The target was a lipid/polyisoprenoid-binding YceI-like domain-containing protein from Rhizobiaceae, possibly a single domain of it, and the starting design was an 80-residue minibinder. All structures and binding effects were computed rather than measured.

Target sequence: MRRLMLSLAALAALSTPAFATGGFNCAVKDRNVTFEGEAGFSYSLGGILNFRGSIELPKDLARKGLDGKIALDPSFLTHHWLHDGELRLLVHAESGDNQPFAALDFVMMTKAGADDIGYEGTYTLRIEGADLDEPIRREGKIGCSVG

Starting design: DEERRELRDAGIRIYYRLLRALSERLGYINPWDFIGPDNLYSDGFLELAEDYRDFLIERGYVTEEEFEKFEEFFERVVRR

Structure prediction before any mutation:
């Protein structure tokens, strides 16, 4: 009797994903960057949880140590902001200490749309390198779906 | 110019090390008070880091020499 009720409770818990899965997915694929980032909302703390995704620079922007598709875990999300209808992310990655210095910064700044079904805004991509006197800077549009 | 680039490279690495350390330890740093898409390295963050200088050095997040290089990065690279 208790085993059957526990099994039914587990199935019921699996059937309430909307309550447990609030979050966002942000993506852009343009001439500057291929980026995907997703996370859950922390309604108890007002922040985000379990950030993951990927970022890839095109070959003309790629640097040794930052080439190819970079898998993102929470350690790459240096900061975020989720407040008053704003969703902002700061993603930072560096080449290793045994490589020429290179770094990228992907800064996303979005606001909730009037219809509250997603976020829309822009990103700024900065690329630093030991061979560069000034950072390479690129900008574009990006959006996020909520769900 | 090579010296400036070397200072920039070192300064950026130290900057993000300090940003992560203070964000983790304080739990309330809002980088958007200090950072915009046009200016990643603000005097506001430098001031915050200076307020925690003794803590950061005593706990081993940064050496005195590295902290001085971080300050020099702002003076010679960011502000120029």

The binder laid its first helix and the following loop across the target's strands and neighbouring loops. Along the helix, Arg5 and Arg8 reached the target's Gly129 to Asp133 stretch, while Asp9, Ile12 and Arg13 surrounded target Phe101. Tyr16 hydrogen-bonded to target Asp105, and Ser23 to target His79. In the binder's loop, Trp32 rested on target Trp81, Arg88, Leu90 and Val107, and Asp38 paired with target Arg137.

Each mutant was compared with the parent sequence, meaning the best design up to that point.

## Mutant 1: position 12

Ile12 to Tyr, in the first helix, was predicted to reduce affinity. Like isoleucine, tyrosine packed against target Phe101 and Glu128. It also hydrogen-bonded to Glu128, and binder Tyr41 met target Arg126. These gains leave the decline unexplained, though the ring may have fitted less comfortably than a compact, branched side chain.

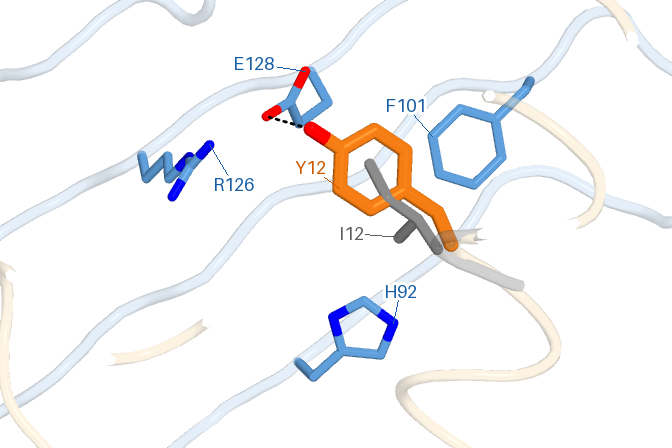
Ile12 to Tyr, with the old side chain gray, the new one orange, and target His92, Phe101, Arg126 and Glu128 blue. Dashes in these pictures mark polar contacts in a single prediction; the text goes by what most predictions agree on, which may be fewer bonds.

## Mutant 2: position 13

For binding to the target, Arg13 to Asp was predicted to be very harmful. This helix arginine had formed salt bridges with target Glu94 and Asp97 and leaned on Phe101. The mutant could not be placed reliably, plausibly because a short, negative side chain now faced an acidic patch.

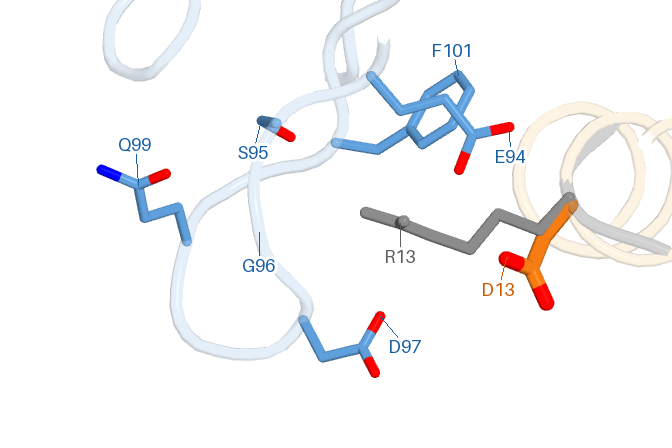
Arg13 to Asp, overlaid on the parent's pose, with target Glu94, Asp97 and Phe101.

## Mutant 3: position 9

The binding outlook for Asp9 to Lys was likely neutral. Either residue packed from the helix against target Phe101, suggesting that charge mattered little here. Binder Trp32 gained contact with target Met109, while Arg8 lost its bonds to the target backbone. The edit was not kept.

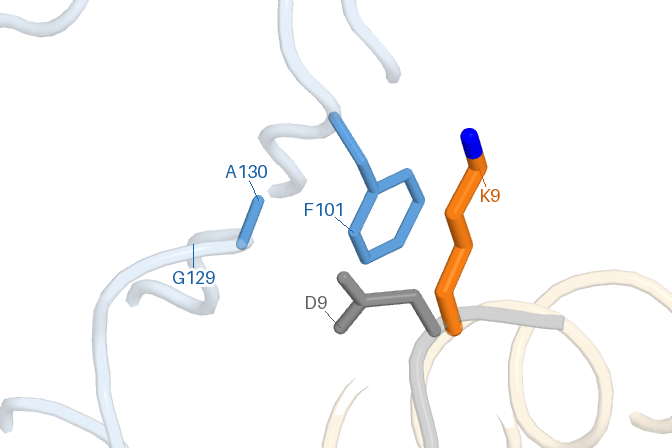
Asp9 to Lys, with target Phe101, Gly129 and Ala130.

## Mutant 4: position 15

Changing Tyr15 to Phe left predicted affinity about the same. Neither ring made lasting contact with the target from this helix position, so the hydroxyl appeared dispensable. Binder Arg13 lost its salt bridge to target Asp97 without evident cost. Tyr15 stayed.

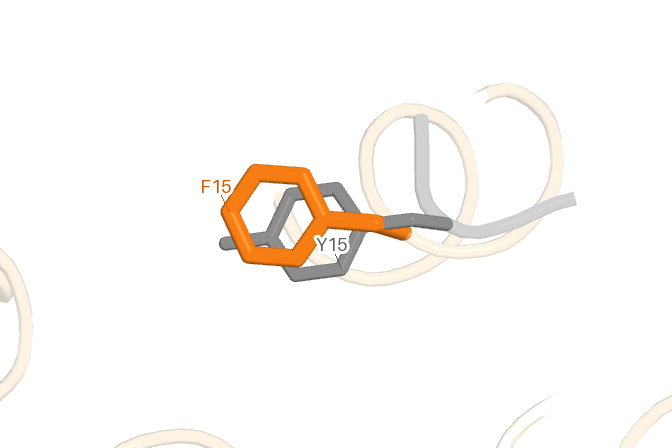
Tyr15 to Phe, with no target residue near enough to draw.

## Mutant 5: position 29

Ile29 to Phe, in the binder's loop, was affinity-neutral in the modelled complex. Isoleucine had only grazed target His79, whereas phenylalanine packed against it and bonded to it through the binder's backbone. Binder Tyr16 also reached target Leu90, and Tyr28 the backbone of target Leu82. The extra contacts brought no clear advantage, and the edit was dropped.

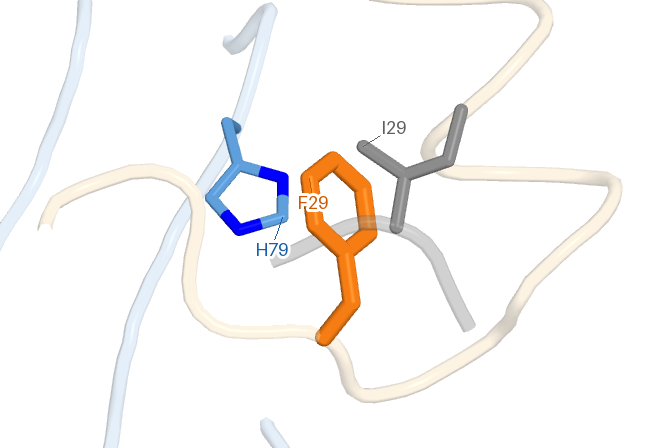
Ile29 to Phe, with target His79.

## Mutant 6: position 36

Gly36 to Asp was predicted to benefit binding. Neither residue touched the target consistently, so contacts do not explain the gain. Replacing a flexible glycine may have steadied the binder's loop. This mutant became the parent sequence.

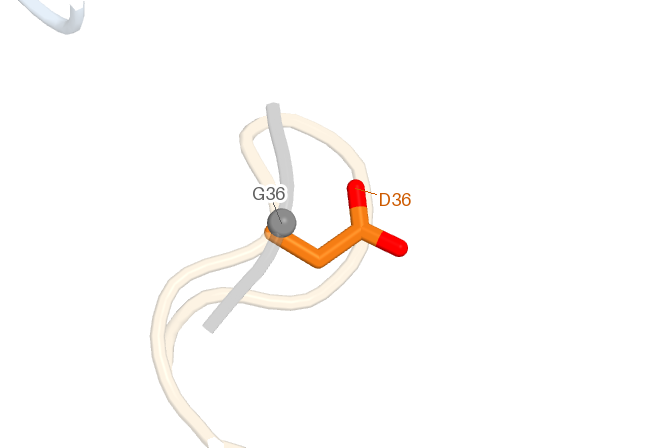
Gly36 to Asp, with no target residue within drawing range.

## Mutant 7: position 13

For Arg13 to Tyr, the computed binding outlook was strongly negative. Arginine had paired with target Glu94 and packed on Phe101, and without it no dependable pose emerged. A ring might suit Phe101, but it presumably could not replace the positive charge.

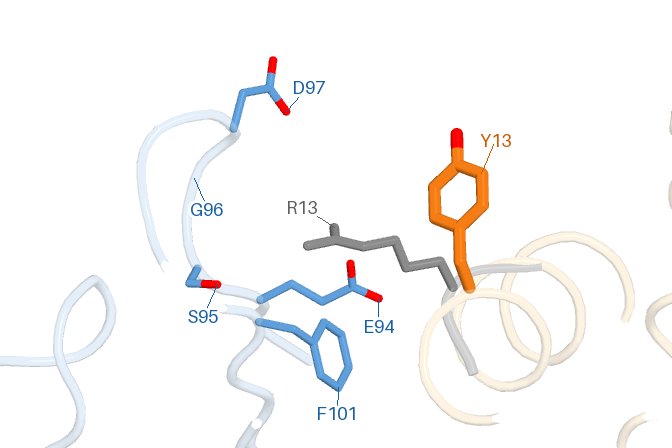
Arg13 to Tyr, with target Glu94, Asp97 and Phe101.

## Mutant 8: positions 37 and 38

Together, Pro37 to Ser and Asp38 to Arg decreased the binder's predicted affinity. Proline had packed on target Val107 and Met109, while serine met Thr124 instead. Aspartate's salt bridge to target Arg137 gave way to a glancing contact between like charges. Either loop edit could have been responsible.

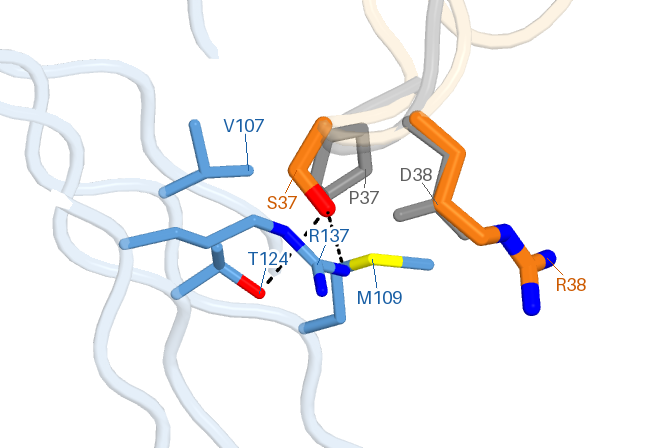
Pro37 to Ser and Asp38 to Arg, with target Val107, Met109, Thr124 and Arg137.

## Mutant 9: position 20

Arg20 to Leu was modelled as a strongly affinity-reducing change. In the parent sequence, this helix arginine lay against target Ser75 and hydrogen-bonded to its backbone. Leucine's side chain cannot form such a bond, which may be why the mutant found no convincing placement.

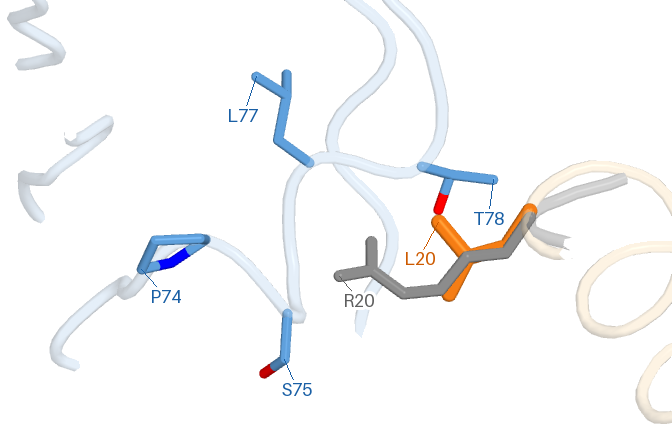
Arg20 to Leu, overlaid on the parent's pose, with target Pro74, Ser75, Leu77 and Thr78.

## Mutant 10: positions 30 and 35

Asn30 to Met with Ile35 to Leu, both in the loop, was expected to help binding. Asparagine had touched target Trp81, whereas methionine lay against His79. Leucine reached target His79 and Leu90, where isoleucine had made no stable contact. Binder Pro31 lost its packing on His79, but Arg13 packed on target Glu94 and Ser23 bonded to the backbone of target Thr78.

Better nonpolar coverage of the strands may explain the gain, though neither edit can be credited alone. Both joined Asp36 in the parent sequence.

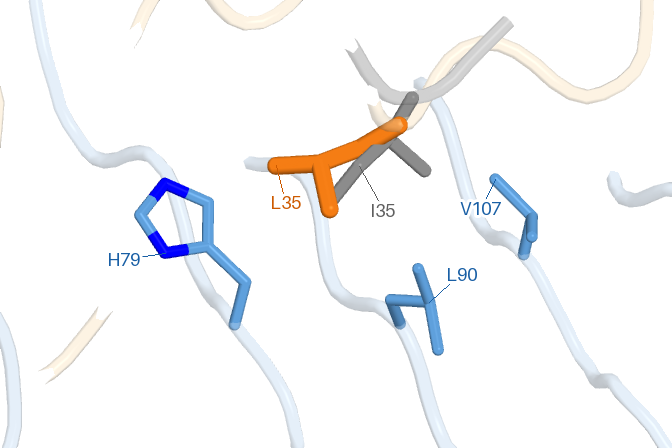
Ile35 to Leu, with target His79, Leu90 and Val107.

## Mutant 11: positions 16 and 38

The outlook for Tyr16 to Val combined with Asp38 to Gln was a large predicted loss of binding. The helix tyrosine had packed on target His92 and hydrogen-bonded to Asp105, and the loop aspartate had paired with target Arg137. Valine lacks the reach and hydroxyl, and glutamine the charge. The mutant had no trustworthy pose, and the two effects could not be separated.

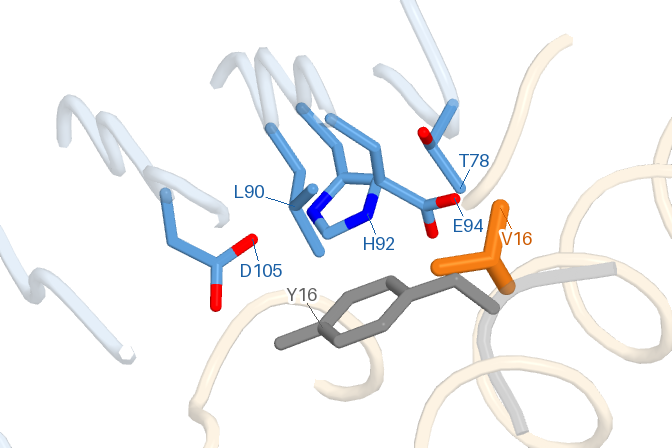
Tyr16 to Val, overlaid on the parent's pose, with target Thr78, His92 and Asp105.

## Mutant 12: position 8

Within the binder's helix, Arg8 to Tyr sharply lowered predicted affinity. Arginine had hydrogen-bonded to the backbone of target Gly129 and Leu132, while tyrosine engaged Phe101 and Glu128 instead. Binder Arg5 also lost its salt bridge to target Asp133, and Ile12 and Arg13 lost some packing. Arginine's several hydrogen-bond donors probably helped hold this end of the helix in place.

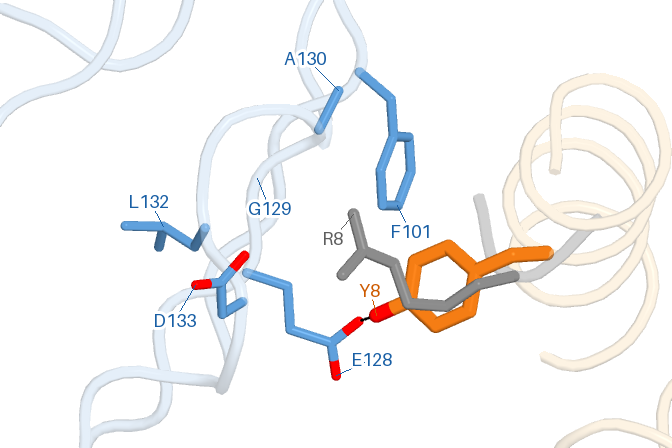
Arg8 to Tyr, with target Phe101, Glu128, Gly129, Leu132 and Asp133.

## Mutant 13: positions 5 and 8

Arg5 to Ser with Arg8 to Ala gave a much weaker predicted complex. Neither short side chain held contact with the target, so the bonds to its backbone at Gly129, Ala130 and Leu132 disappeared, along with the Asp133 salt bridge. Binder Ile12 left target Glu128, though Tyr28 gained target His83. The result was consistent with Arg8 mattering, but did not isolate Arg5.

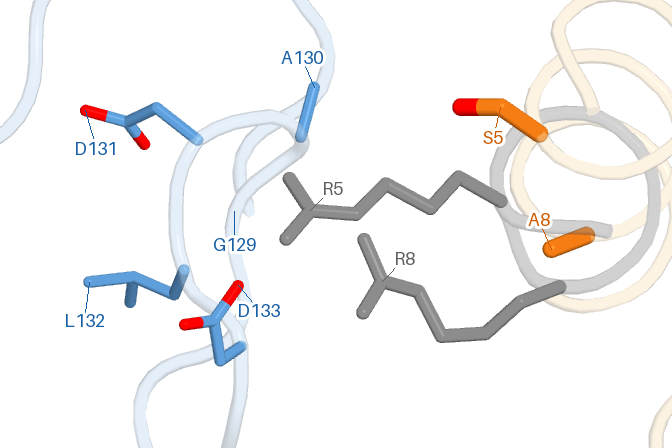
Arg5 to Ser and Arg8 to Ala, with the target's Gly129 to Asp133 stretch.

## Mutant 14: position 12

Ile12 to Met was computed to be highly detrimental to binding. Methionine kept the packing on target Phe101 but not on Glu128. Binder Arg8 lost its bond to target Gly129, and Arg13 its packing on target Glu94. As with tyrosine, the result suggested that isoleucine's shape counted for more than hydrophobicity alone.

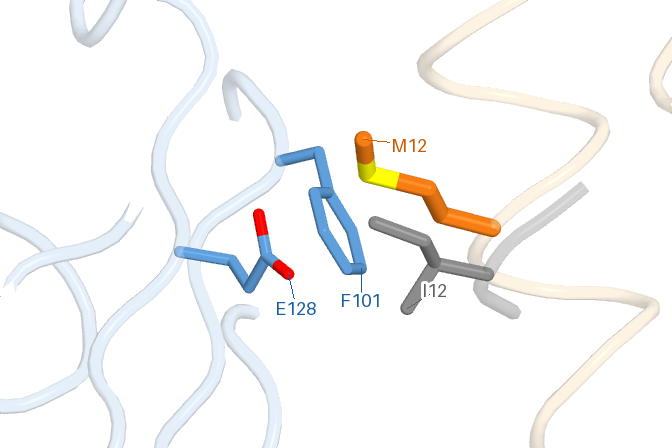
Ile12 to Met, with target Phe101 and Glu128.

## Mutant 15: position 13

Arg13 to Trp had a very unfavourable predicted outlook. Arginine by now bonded to the backbone of target Ser95, besides pairing with Glu94 and packing on Phe101. Tryptophan, like aspartate and tyrosine, yielded no reliable pose, pointing to a need for a long, positively charged side chain.

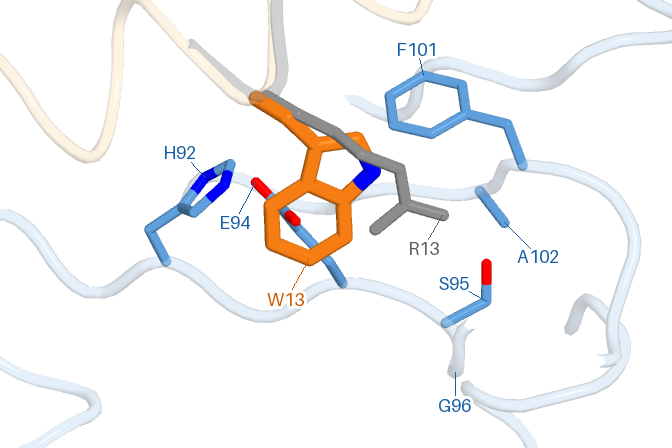
Arg13 to Trp, overlaid on the parent's pose, with target Glu94, Ser95 and Phe101.

## Mutant 16: position 12

Ile12 to Tyr, repeated on the updated parent sequence, greatly decreased predicted affinity. Tyrosine again preserved packing on target Phe101 and Glu128 and added a bond to Glu128, while binder Tyr41 bonded to target Arg126. Once more, the contacts did not account for the loss.

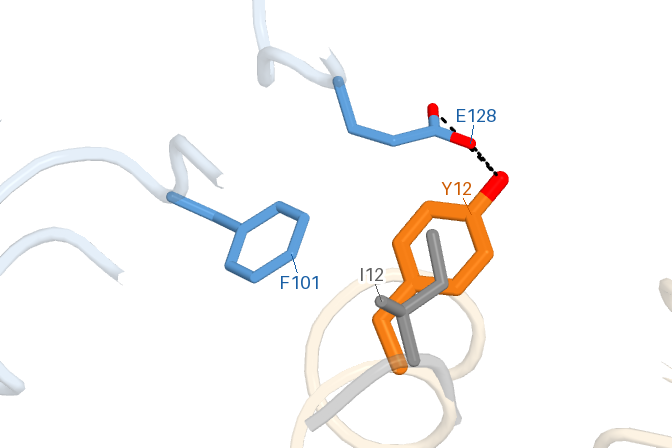
Ile12 to Tyr, with target Phe101 and Glu128.

## Mutant 17: position 20

Arg20 to His was an affinity-enhancing change in the prediction. Histidine kept the packing on target Ser75, added Thr78, and hydrogen-bonded to the backbone of Leu77 instead of Ser75. The backbone of binder Pro31 also bonded to target His79. Given the leucine result, this site seemed to favour hydrogen bonding, with the compact ring perhaps fitting more snugly than arginine. The edit was kept.

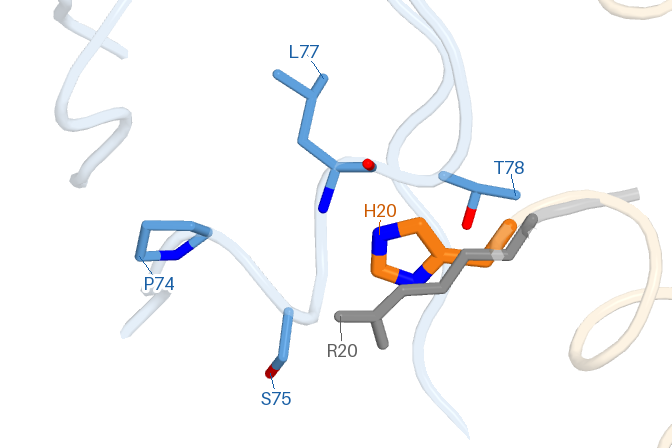
Arg20 to His, with target Pro74, Ser75, Leu77 and Thr78.

## What this target wants from a binder

The best design carried Arg20 to His, Asn30 to Met, Ile35 to Leu and Gly36 to Asp. It was predicted to bind far better than the start, with a confidently modelled interface.

Final design: DEERRELRDAGIRIYYRLLHALSERLGYIMPWDFLDPDNLYSDGFLELAEDYRDFLIERGYVTEEEFEKFEEFFERVVRR

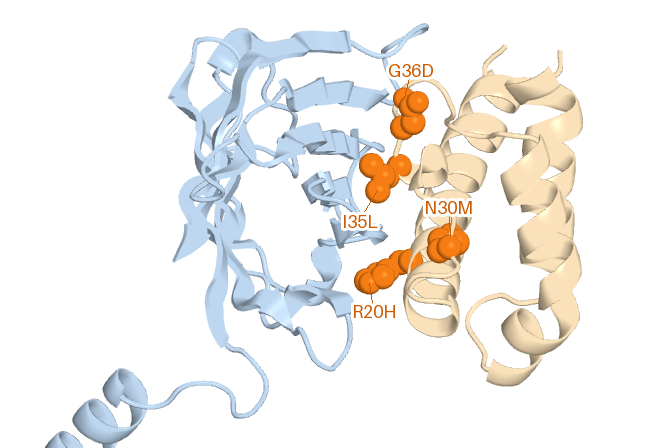
The whole final complex, with the target pale blue, the binder pale orange and the changed side chains as orange spheres.

Along the binder's helix, the predictions favoured Arg8 against the backbone of target Gly129 and Leu132, branched Ile12 on target Phe101 and Glu128, and positively charged Arg13 beside target Glu94 and Asp97. At position 20 they favoured a hydrogen-bonding side chain, with histidine the best tried. Arg5, Tyr16 and Asp38 looked worth keeping for their bonds to target Asp133, Asp105 and Arg137 respectively, although each was changed only alongside another edit.

In the binder's loop, the predictions favoured the nonpolar pair Met30 and Leu35 around target His79, and aspartate over glycine at position 36, which finally lay against target Met109. Trp32 remained on target Trp81 and Arg88 but was never varied. Positions 9, 15 and 29 tolerated the edits tried.

The predictions argued against replacing Arg8 or Arg13 with aromatic rings, facing the target's acidic patch with another acid, lengthening the side chain at position 12, or putting a purely nonpolar one at position 20.